# Mutating a nanobody against UPF0102 protein EQF91_01985

The target is UPF0102 protein EQF91_01985 from Helcococcus.

Target sequence: MNKLMGKLGEEIACRYLIKNDYKILERNYATKFAEVDIIAIKNMTIVIVEVKTRKNSDVLHASQAVDYRKIKKLKTIALYYIDQNNLYDYNLRFDIIECYWQRKKINHIINAF

Starting nanobody, numbered sequentially along the chain: EVQLVESGGGVVQPGGSLRLSCAASGFSFSNNAMYWYRQAAGIERELIASISYDGRLNYVDSVKGRFTISRDNSENTMYLQMNSLRAEDTGLYYCASFEIIITPTETDFIEYWGQGTLVTVSS

Predicted starting complex, target first:
């Protein structure tokens, strides 16, 4: 709804990742085809993070059903990023971070797709 | 104990300017994002501006170009410079921040709120 609510969720997600010893490499990394919310790194793993802001947890099952077209775009951007930055020795992982506004909860779904 | 104290509200004519301040204590100010919300009568509190821990700024369209958020980490103070004020900017202005709480079983966040400072724009 409010565009800034999405930015708030992204900010919370970045702080969460930093507190869990991730380093933020990119925020809102975009190509002409799509945009990645957060690219982070921990150990030898590059993590592509999709951030979702929600009012309550009742939508959890629906949110875990990631759109096939979105998945393909995110994988394409990830490979492009790796190529542009010569990060071929790193593992690649795709996560979802859900920020629940009403309950003030953060859910980190590792290897979401 | 976290405290956020707003100041600088008042009565101003349309087209006028005000500068709001938010003095913060009790948390790591420089490591956390800060937010301005406003609440007009009969309406839910709305987020209008933010300044990230790394300095990124965001505004809702209705205030973009007229309001400027900033922070002074040495004084633990955030500001909102409001120019070209309009009647629809009338409301109670709150500063806010949050903190991530990580436990063995879950991750939560806590929002910290000030008490608000009243801005009235009237002709």
């Amino acid at each position: 709804m409010n565009k800034l609510m999405g930015k708030l969720g992204e900010e919370i997600a970045c702080r969460y990742l930093i507190k869990n010893d991730y380093k933020i490499l990119e925020r809102n990394y975009a190509t002409k085809f799509a945009e990645v919310d957060i690219i982070a790194i921990k150990n030898m793993t590059i993590v592509i993070v999709e951030v979702k802001t929600r009012k309550n947890s009742d939508v959890l099952h629906a949110s875990q059903a990631v759109d096939y077209r979105k998945i393909k775009k995110l994988k394409t951007i990830a490979l492009y990023y790796i190529d542009q930055n010569n990060l071929y020795d790193y593992n690649l992982r795709f996560d979802i971070i859900e920020c629940y506004w009403q309950r003030k909860k953060i859910n980190h779904i590792i290897n979401a797709f | 104990e976290v405290q956020l104290v707003e100041s600088g509200g008042g009565v101003v004519q349309p087209g006028g300017s005000l500068r709001l301040s938010c003095a913060a204590s009790g948390f790591s100010f420089s490591n956390n994002a800060m937010y301005w919300y406003r609440q007009a009568a009969g309406i839910e509190r709305e987020l209008i501006a933010s300044i990230s821990y790394d300095g990124r700024l965001n505004y809702v369209d209705s205030v973009k170009g007229r309001f400027t958020i900033s922070r002074d980490n040495s004084e633990n103070t955030m500001y909102l410079q409001m120019n070209s004020l309009r009647a629809e900017d009338t409301g109670l202005y709150y500063c806010a921040s949050f903190e991530i709480i990580i436990t063995p079983t879950e991750t939560d966040f806590i929002e910290y709120w000030g008490q608000g400072t009243l801005v009235t724009v009237s002709s």

Every structure and outcome described here is a computed prediction, and none rests on a binding measurement.

## Step 1: Ile100Tyr

What happens when Ile100Tyr puts an aromatic ring into the binder's CDR3?

Result: Predicted affinity is far lower than for the starting design, which remains the baseline. Ile100 lies against target Arg15, Lys19 and Ile106, with a backbone hydrogen bond to Lys19. The variant has no reliable modelled placement, so the idea that tyrosine is too bulky is only an inference.

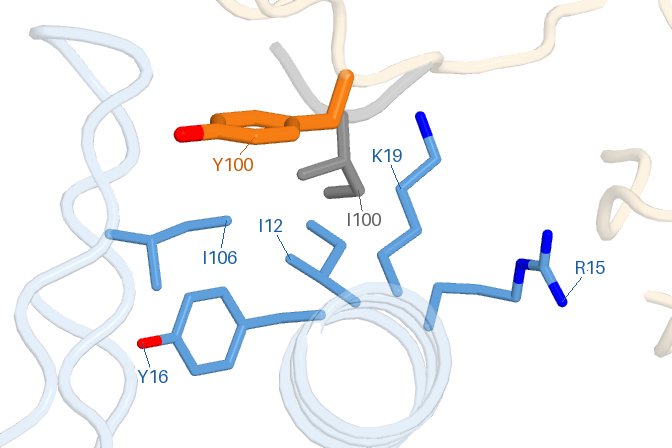
Ile100Tyr overlaid on the baseline pose, with the old side chain gray, the new one orange, and target Ile12, Arg15, Tyr16, Lys19 and Ile106 blue. Throughout, dashed lines are the polar contacts of just the one model drawn; a bond that most other predictions lack is treated as absent in the text.

## Step 2: Asp54Leu

How does CDR2 respond to Asp54Leu, which trades an acid for a hydrocarbon?

Result: Predicted affinity is much lower. Binder Asp54 forms a salt bridge with target Arg27, which leucine cannot reproduce. That loss is a plausible cause, although the variant cannot be positioned with confidence.

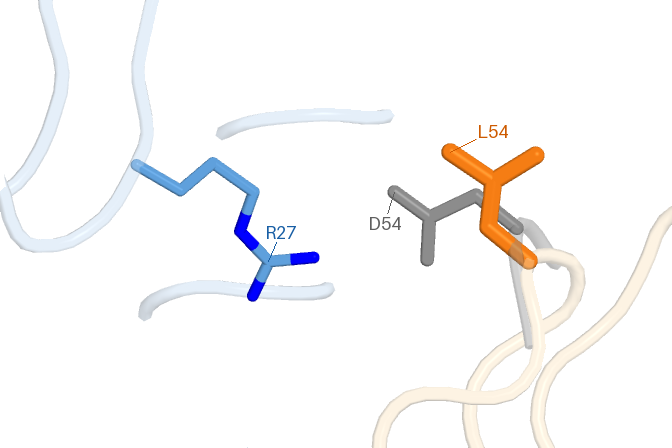
Asp54Leu with target Arg27.

## Step 3: Ile100Asp

With target Arg15 and Lys19 nearby, what does the negative charge of Ile100Asp do?

Result: It leaves predicted affinity far lower, and no dependable pose emerges. Arginine and lysine carry their charges on long hydrocarbon stems. Together with target Ile106, those stems probably make a surface better suited to isoleucine than to an acid.

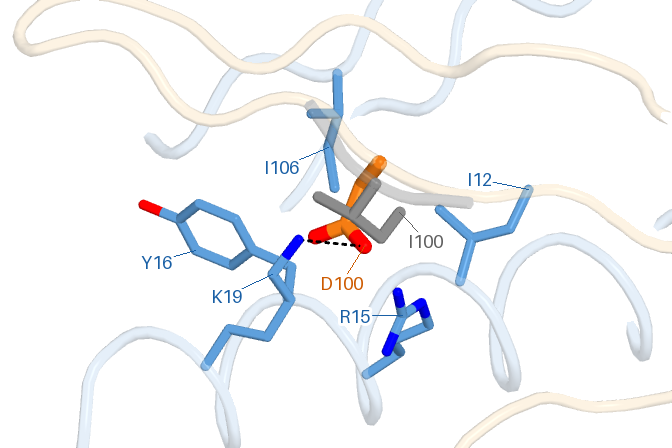
Ile100Asp with target Ile12, Arg15, Tyr16, Lys19 and Ile106.

## Step 4: Asp108Tyr

What follows when Asp108Tyr replaces a CDR3 acid with a ring?

Result: Predicted affinity is higher, and the mutation joins the baseline. Asp108 both touches target Lys105 and pairs with its charge. Tyrosine gives up the salt bridge but keeps the contact, while binder Ile100 gains contact with target Tyr16. A ring against the lysine stem may be worth more than the charge pair, especially as binder Glu106 also pairs with Lys105.

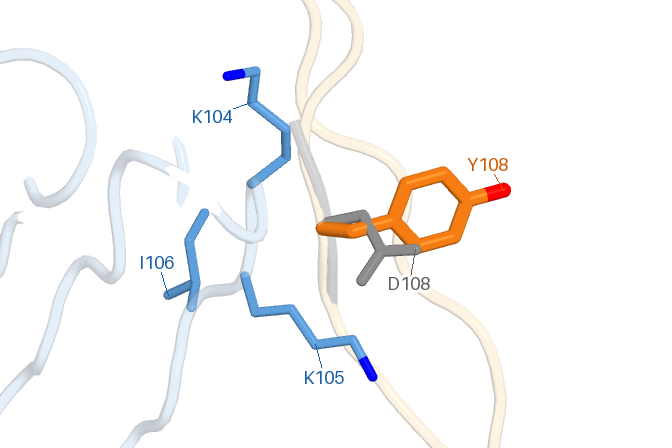
Asp108Tyr with target Lys104, Lys105 and Ile106.

## Step 5: Phe109Glu

How does the opposite exchange fare next door, with Phe109Glu?

Result: The variant has much lower predicted affinity and no trustworthy pose. Binder Phe109 nestles among target Ile12, Trp101, Lys104 and Ile106, and its backbone hydrogen bonds to that of Lys104. Glutamate presumably pays heavily for shedding water in this largely nonpolar pocket.

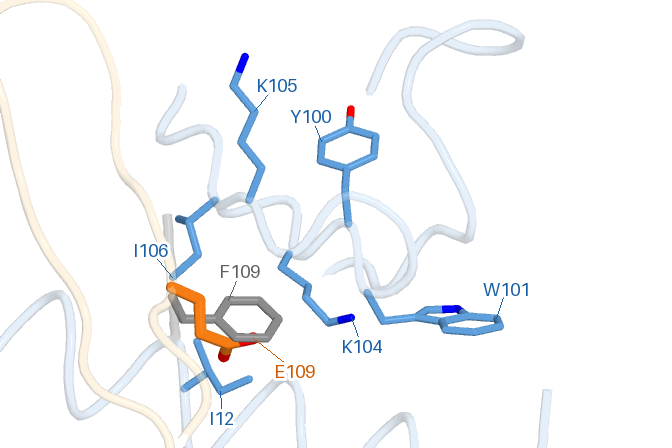
Phe109Glu with target Ile12, Tyr100, Trp101, Lys104, Lys105 and Ile106.

## Step 6: Tyr53Asp

What does Tyr53Asp do by swapping a CDR2 ring for an acid?

Result: Predicted affinity is about the same, so the baseline keeps Tyr53. The tyrosine rests on target Glu11 and Ile18 and makes a backbone hydrogen bond to Glu11, whereas aspartate finds no lasting partner. The binder shifts and loses some other contacts, but its Tyr35 moves from target Leu8 to a hydrogen bond with Glu11, which may compensate.

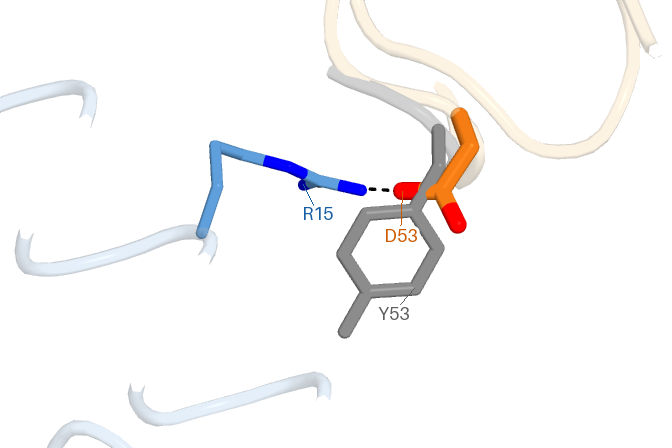
Tyr53Asp with target Arg15, the old binder overlaid on the new pose.

## Step 7: Asp54Gln

What is the effect of Asp54Gln, which keeps polarity but removes charge?

Result: Predicted affinity is lower. The salt bridge to target Arg27 disappears, and glutamine makes no consistent contact. Binder Ser52 also loses its hydrogen bonds to target Glu11 and Arg27, and binder Tyr53 loses its bond to Glu11. Taken with Asp54Leu, this suggests that the charge pair helps hold CDR2 in place.

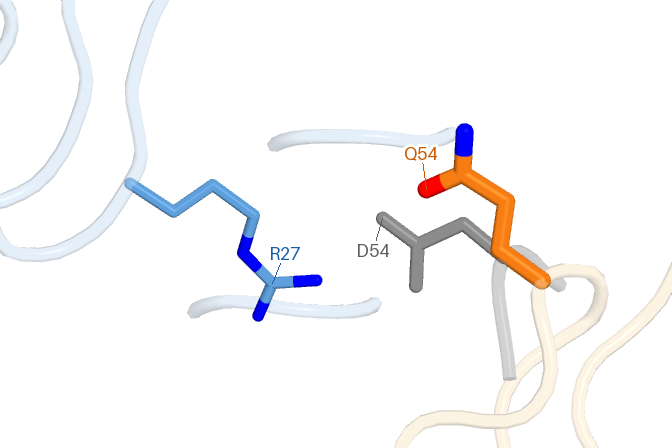
Asp54Gln with target Arg27.

## Step 8: Ser52Asn

How does Ser52Asn, a larger polar side chain in CDR2, compare?

Result: It gives lower predicted affinity. Serine hydrogen bonds to both Glu11 and Arg27 of the target, while asparagine engages only Glu11. Binder Ala33 and Tyr53 lose their contacts with Glu11, perhaps because the amide crowds them away.

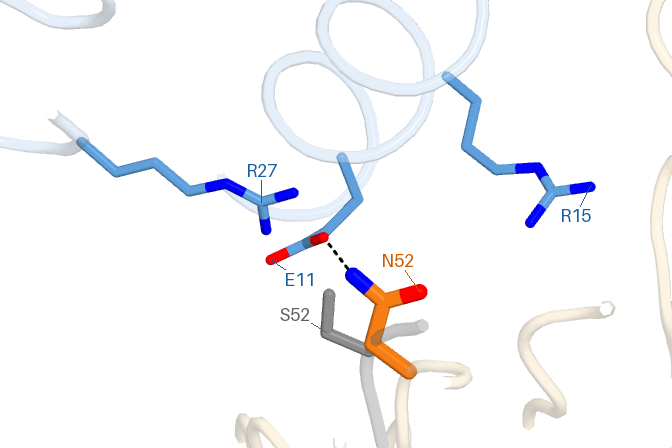
Ser52Asn with target Glu11, Arg15 and Arg27.

## Step 9: Ser52Val

What if Ser52Val makes the same position nonpolar?

Result: Predicted affinity is lower by a large margin. Valine touches target Glu11 but cannot make either of serine's hydrogen bonds, and the backbone bond from binder Tyr53 to Glu11 goes too. New contacts elsewhere with target Met5 and Arg15 apparently do not make up for leaving charged groups without these partners.

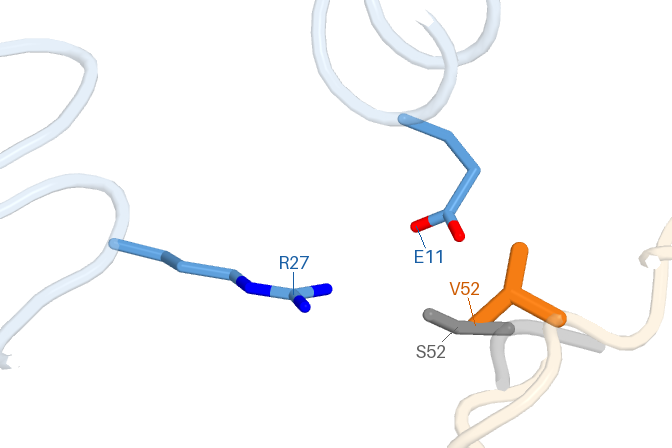
Ser52Val with target Glu11 and Arg27.

## Step 10: Asn31Tyr

What does an aromatic ring do in CDR1, as Asn31Tyr?

Result: Predicted affinity hardly changes, and Asn31 stays. Its backbone hydrogen bond to target Arg15 gives way to a glancing contact in the variant, and binder Ile102 loses touch with target Lys19. The contacts do not explain why these losses cost so little.

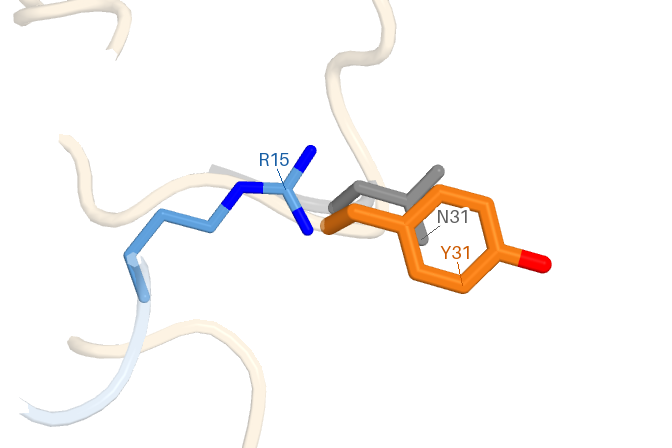
Asn31Tyr with target Arg15.

## Step 11: Phe109Trp

How does the target respond to the larger ring of Phe109Trp?

Result: Predicted affinity is higher, so the baseline now carries Asp108Tyr + Phe109Trp. Tryptophan retains the contacts with target Ile12, Trp101, Lys104 and Ile106 and the backbone bond to Lys104, and it also reaches Cys99 and Lys105. Elsewhere, binder Tyr53 gains contact with target Arg15. Considered alongside Phe109Glu, this suggests a pocket that favors a broad nonpolar surface.

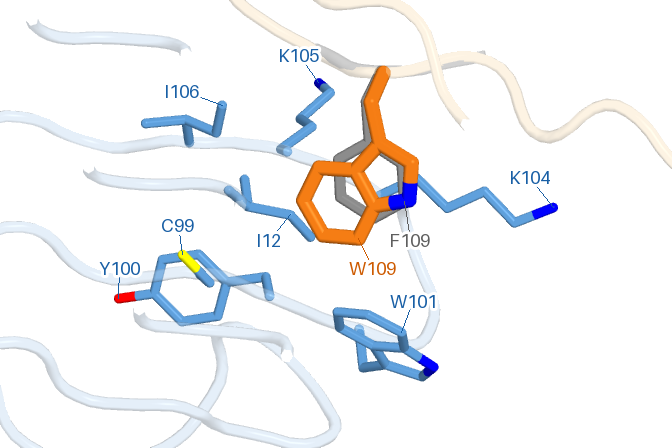
Phe109Trp with target Ile12, Cys99, Tyr100, Trp101, Lys104, Lys105 and Ile106.

## Step 12: Ile102Leu

What comes of moving a side-chain branch in CDR3 with Ile102Leu?

Result: Predicted affinity stays level, and the baseline retains isoleucine. Both residues lean on target Lys19, and leucine also reaches Tyr16. The two similar hydrocarbons seem to serve about equally well here.

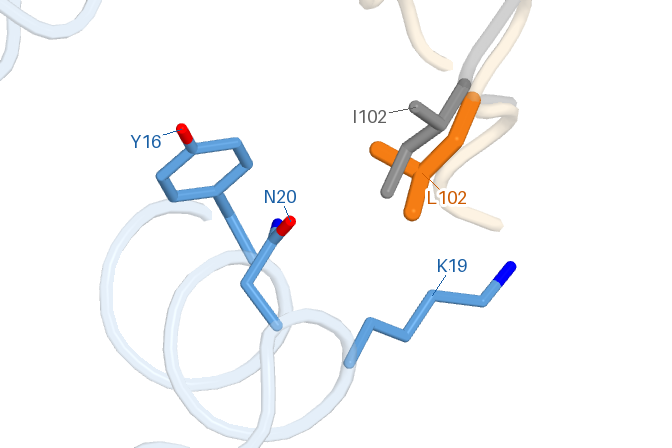
Ile102Leu with target Tyr16, Lys19 and Asn20.

## Step 13: Ser52His

What happens when Ser52His brings a polar ring into CDR2?

Result: Predicted affinity is roughly unchanged, and serine stays. Histidine hydrogen bonds to target Arg15 in place of Glu11 and Arg27, and the binder repositions. Some contacts are lost, but binder Tyr35 bonds to target Glu11 and binder Tyr37 meets target Leu4. This alternative arrangement may be why histidine avoids the penalty seen with asparagine and valine.

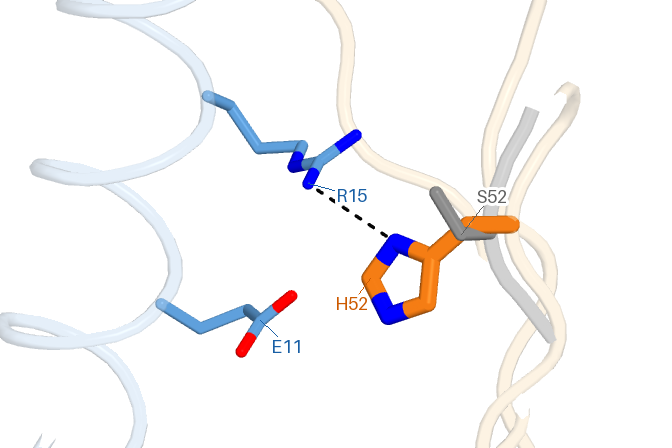
Ser52His with target Glu11 and Arg15, the old binder overlaid on the new pose.

## Step 14: Tyr53Arg

How does the positive charge of Tyr53Arg affect the design?

Result: Predicted affinity is similar, and the baseline stands. Tyr53 now touches target Glu11, Cys14, Arg15 and Ile18, but arginine holds on to none of them. As with Tyr53Asp, the binder shifts and its Tyr35 hydrogen bonds to Glu11. Since opposite charges fare alike, repositioning is a likelier explanation than electrostatics.

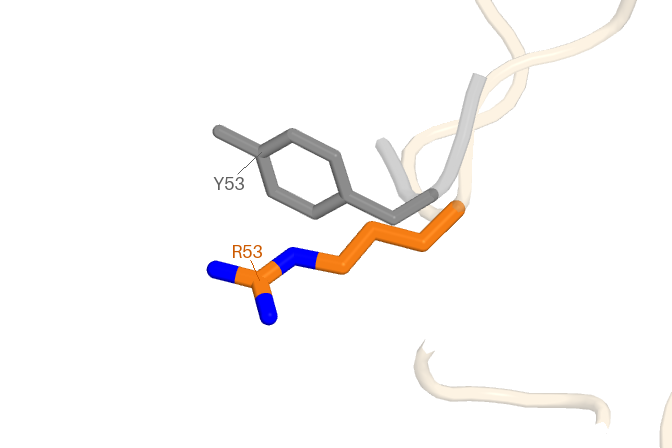
Tyr53Arg with the old binder overlaid on the new pose and no target residue near enough to draw.

## Step 15: Tyr59Thr

What does Tyr59Thr do by shrinking a side chain at the end of CDR2?

Result: Predicted affinity comes out lower. Both residues only graze target Leu4, so the contacts do not account for the difference. Tyrosine might support the nanobody's own structure.

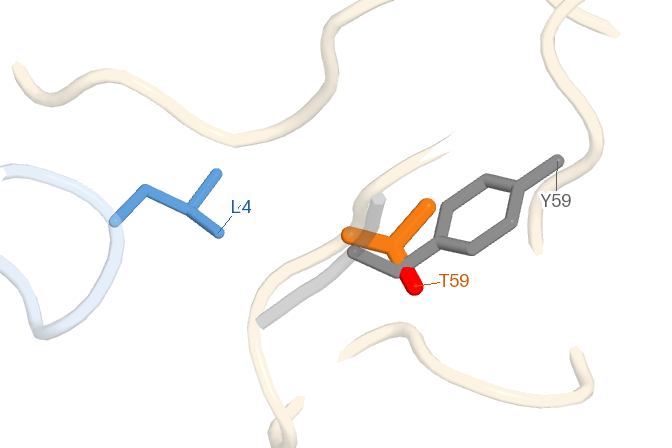
Tyr59Thr with target Leu4.

## Step 16: Ile100Arg

How does the long, basic side chain of Ile100Arg fare in CDR3?

Result: Predicted affinity is far lower, and the variant's placement is uncertain. Arginine would bring bulk and positive charge to the spot where isoleucine meets target Arg15, Lys19 and Ile106. With tyrosine and aspartate also strongly disfavored, the site appears to prefer a compact hydrophobic residue.

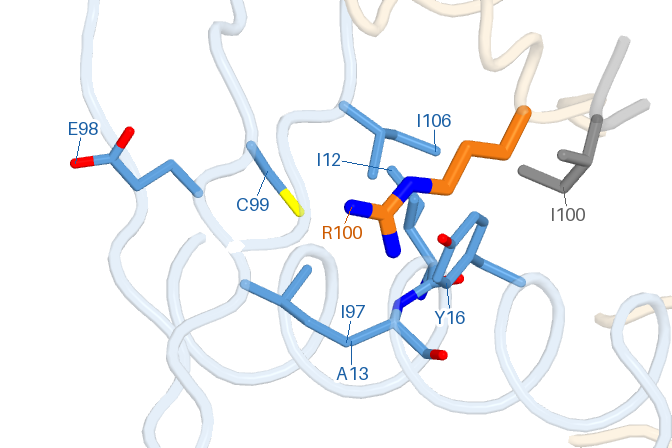
Ile100Arg overlaid on the baseline pose, with target Ile12, Ala13, Tyr16, Ile97, Glu98, Cys99 and Ile106.

## Step 17: Thr107Ser

What follows when Thr107Ser removes a methyl group from CDR3?

Result: The design has higher predicted affinity and becomes the baseline. Serine preserves the contact with target Tyr16 and the backbone-to-backbone hydrogen bond with target Ile106, though it no longer presses against Ile106. Binder Ile102 gains contact with Tyr16. The smaller residue may let the loop settle more comfortably, but the contacts alone do not establish that.

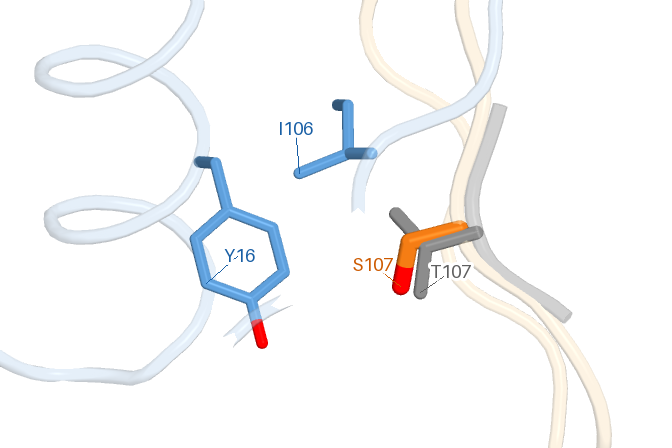
Thr107Ser with target Tyr16 and Ile106.

## Step 18: Arg56Tyr

What does Arg56Tyr do by removing a CDR2 positive charge close to target Arg27?

Result: Predicted affinity is much lower, so Arg56 stays. Both side chains lie against Arg27, and tyrosine removes the apparent repulsion. However, binder Ser52 loses its hydrogen bonds to target Glu11 and Arg27, and binder Tyr53 parts from target Cys14. Arg56 may help organize this polar network despite its charge.

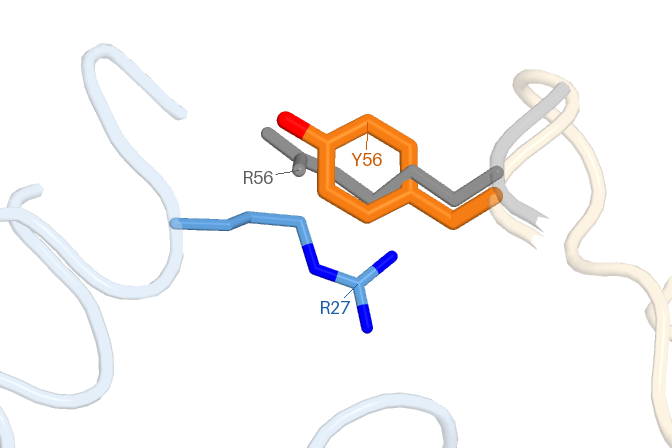
Arg56Tyr with target Arg27.

## The resulting design

The best design in the series is Thr107Ser + Asp108Tyr + Phe109Trp. Its predicted affinity is far higher than that of the start, and its interface is modelled with confidence.

Final sequence: EVQLVESGGGVVQPGGSLRLSCAASGFSFSNNAMYWYRQAAGIERELIASISYDGRLNYVDSVKGRFTISRDNSENTMYLQMNSLRAEDTGLYYCASFEIIITPTESYWIEYWGQGTLVTVSS

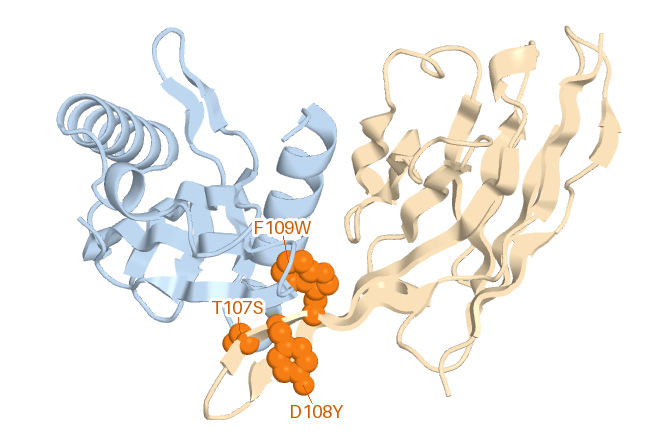
The whole final complex, with the target pale blue, the binder pale orange and the side chains of Thr107Ser + Asp108Tyr + Phe109Trp as orange spheres.

## What this target wants from a binder

The predictions favor two hydrophobic anchors in CDR3. One is a compact side chain, binder Ile100, against target Ile12, Arg15, Tyr16, Lys19 and Ile106. The other is a large aromatic, binder Trp109, in the pocket around target Ile12, Cys99, Trp101 and Ile106. Between them, the binder does best with a small Ser107 and an aromatic Tyr108, while its positions 107 and 109 make backbone hydrogen bonds to the target strand at Ile106 and Lys104.

In CDR2, the predictions favor the polar network of binder Ser52, Asp54 and Arg56 around target Glu11 and Arg27, along with keeping binder Tyr59. Binder positions 31, 53 and 102 tolerate the substitutions tried, as does position 52 with histidine, although the tolerated changes at 52 and 53 shift the pose.

The binder changes to avoid, according to the predictions, are charge or a bulky ring at 100, an acid at 109, loss of the acid at 54, valine or asparagine at 52, tyrosine at 56 and threonine at 59.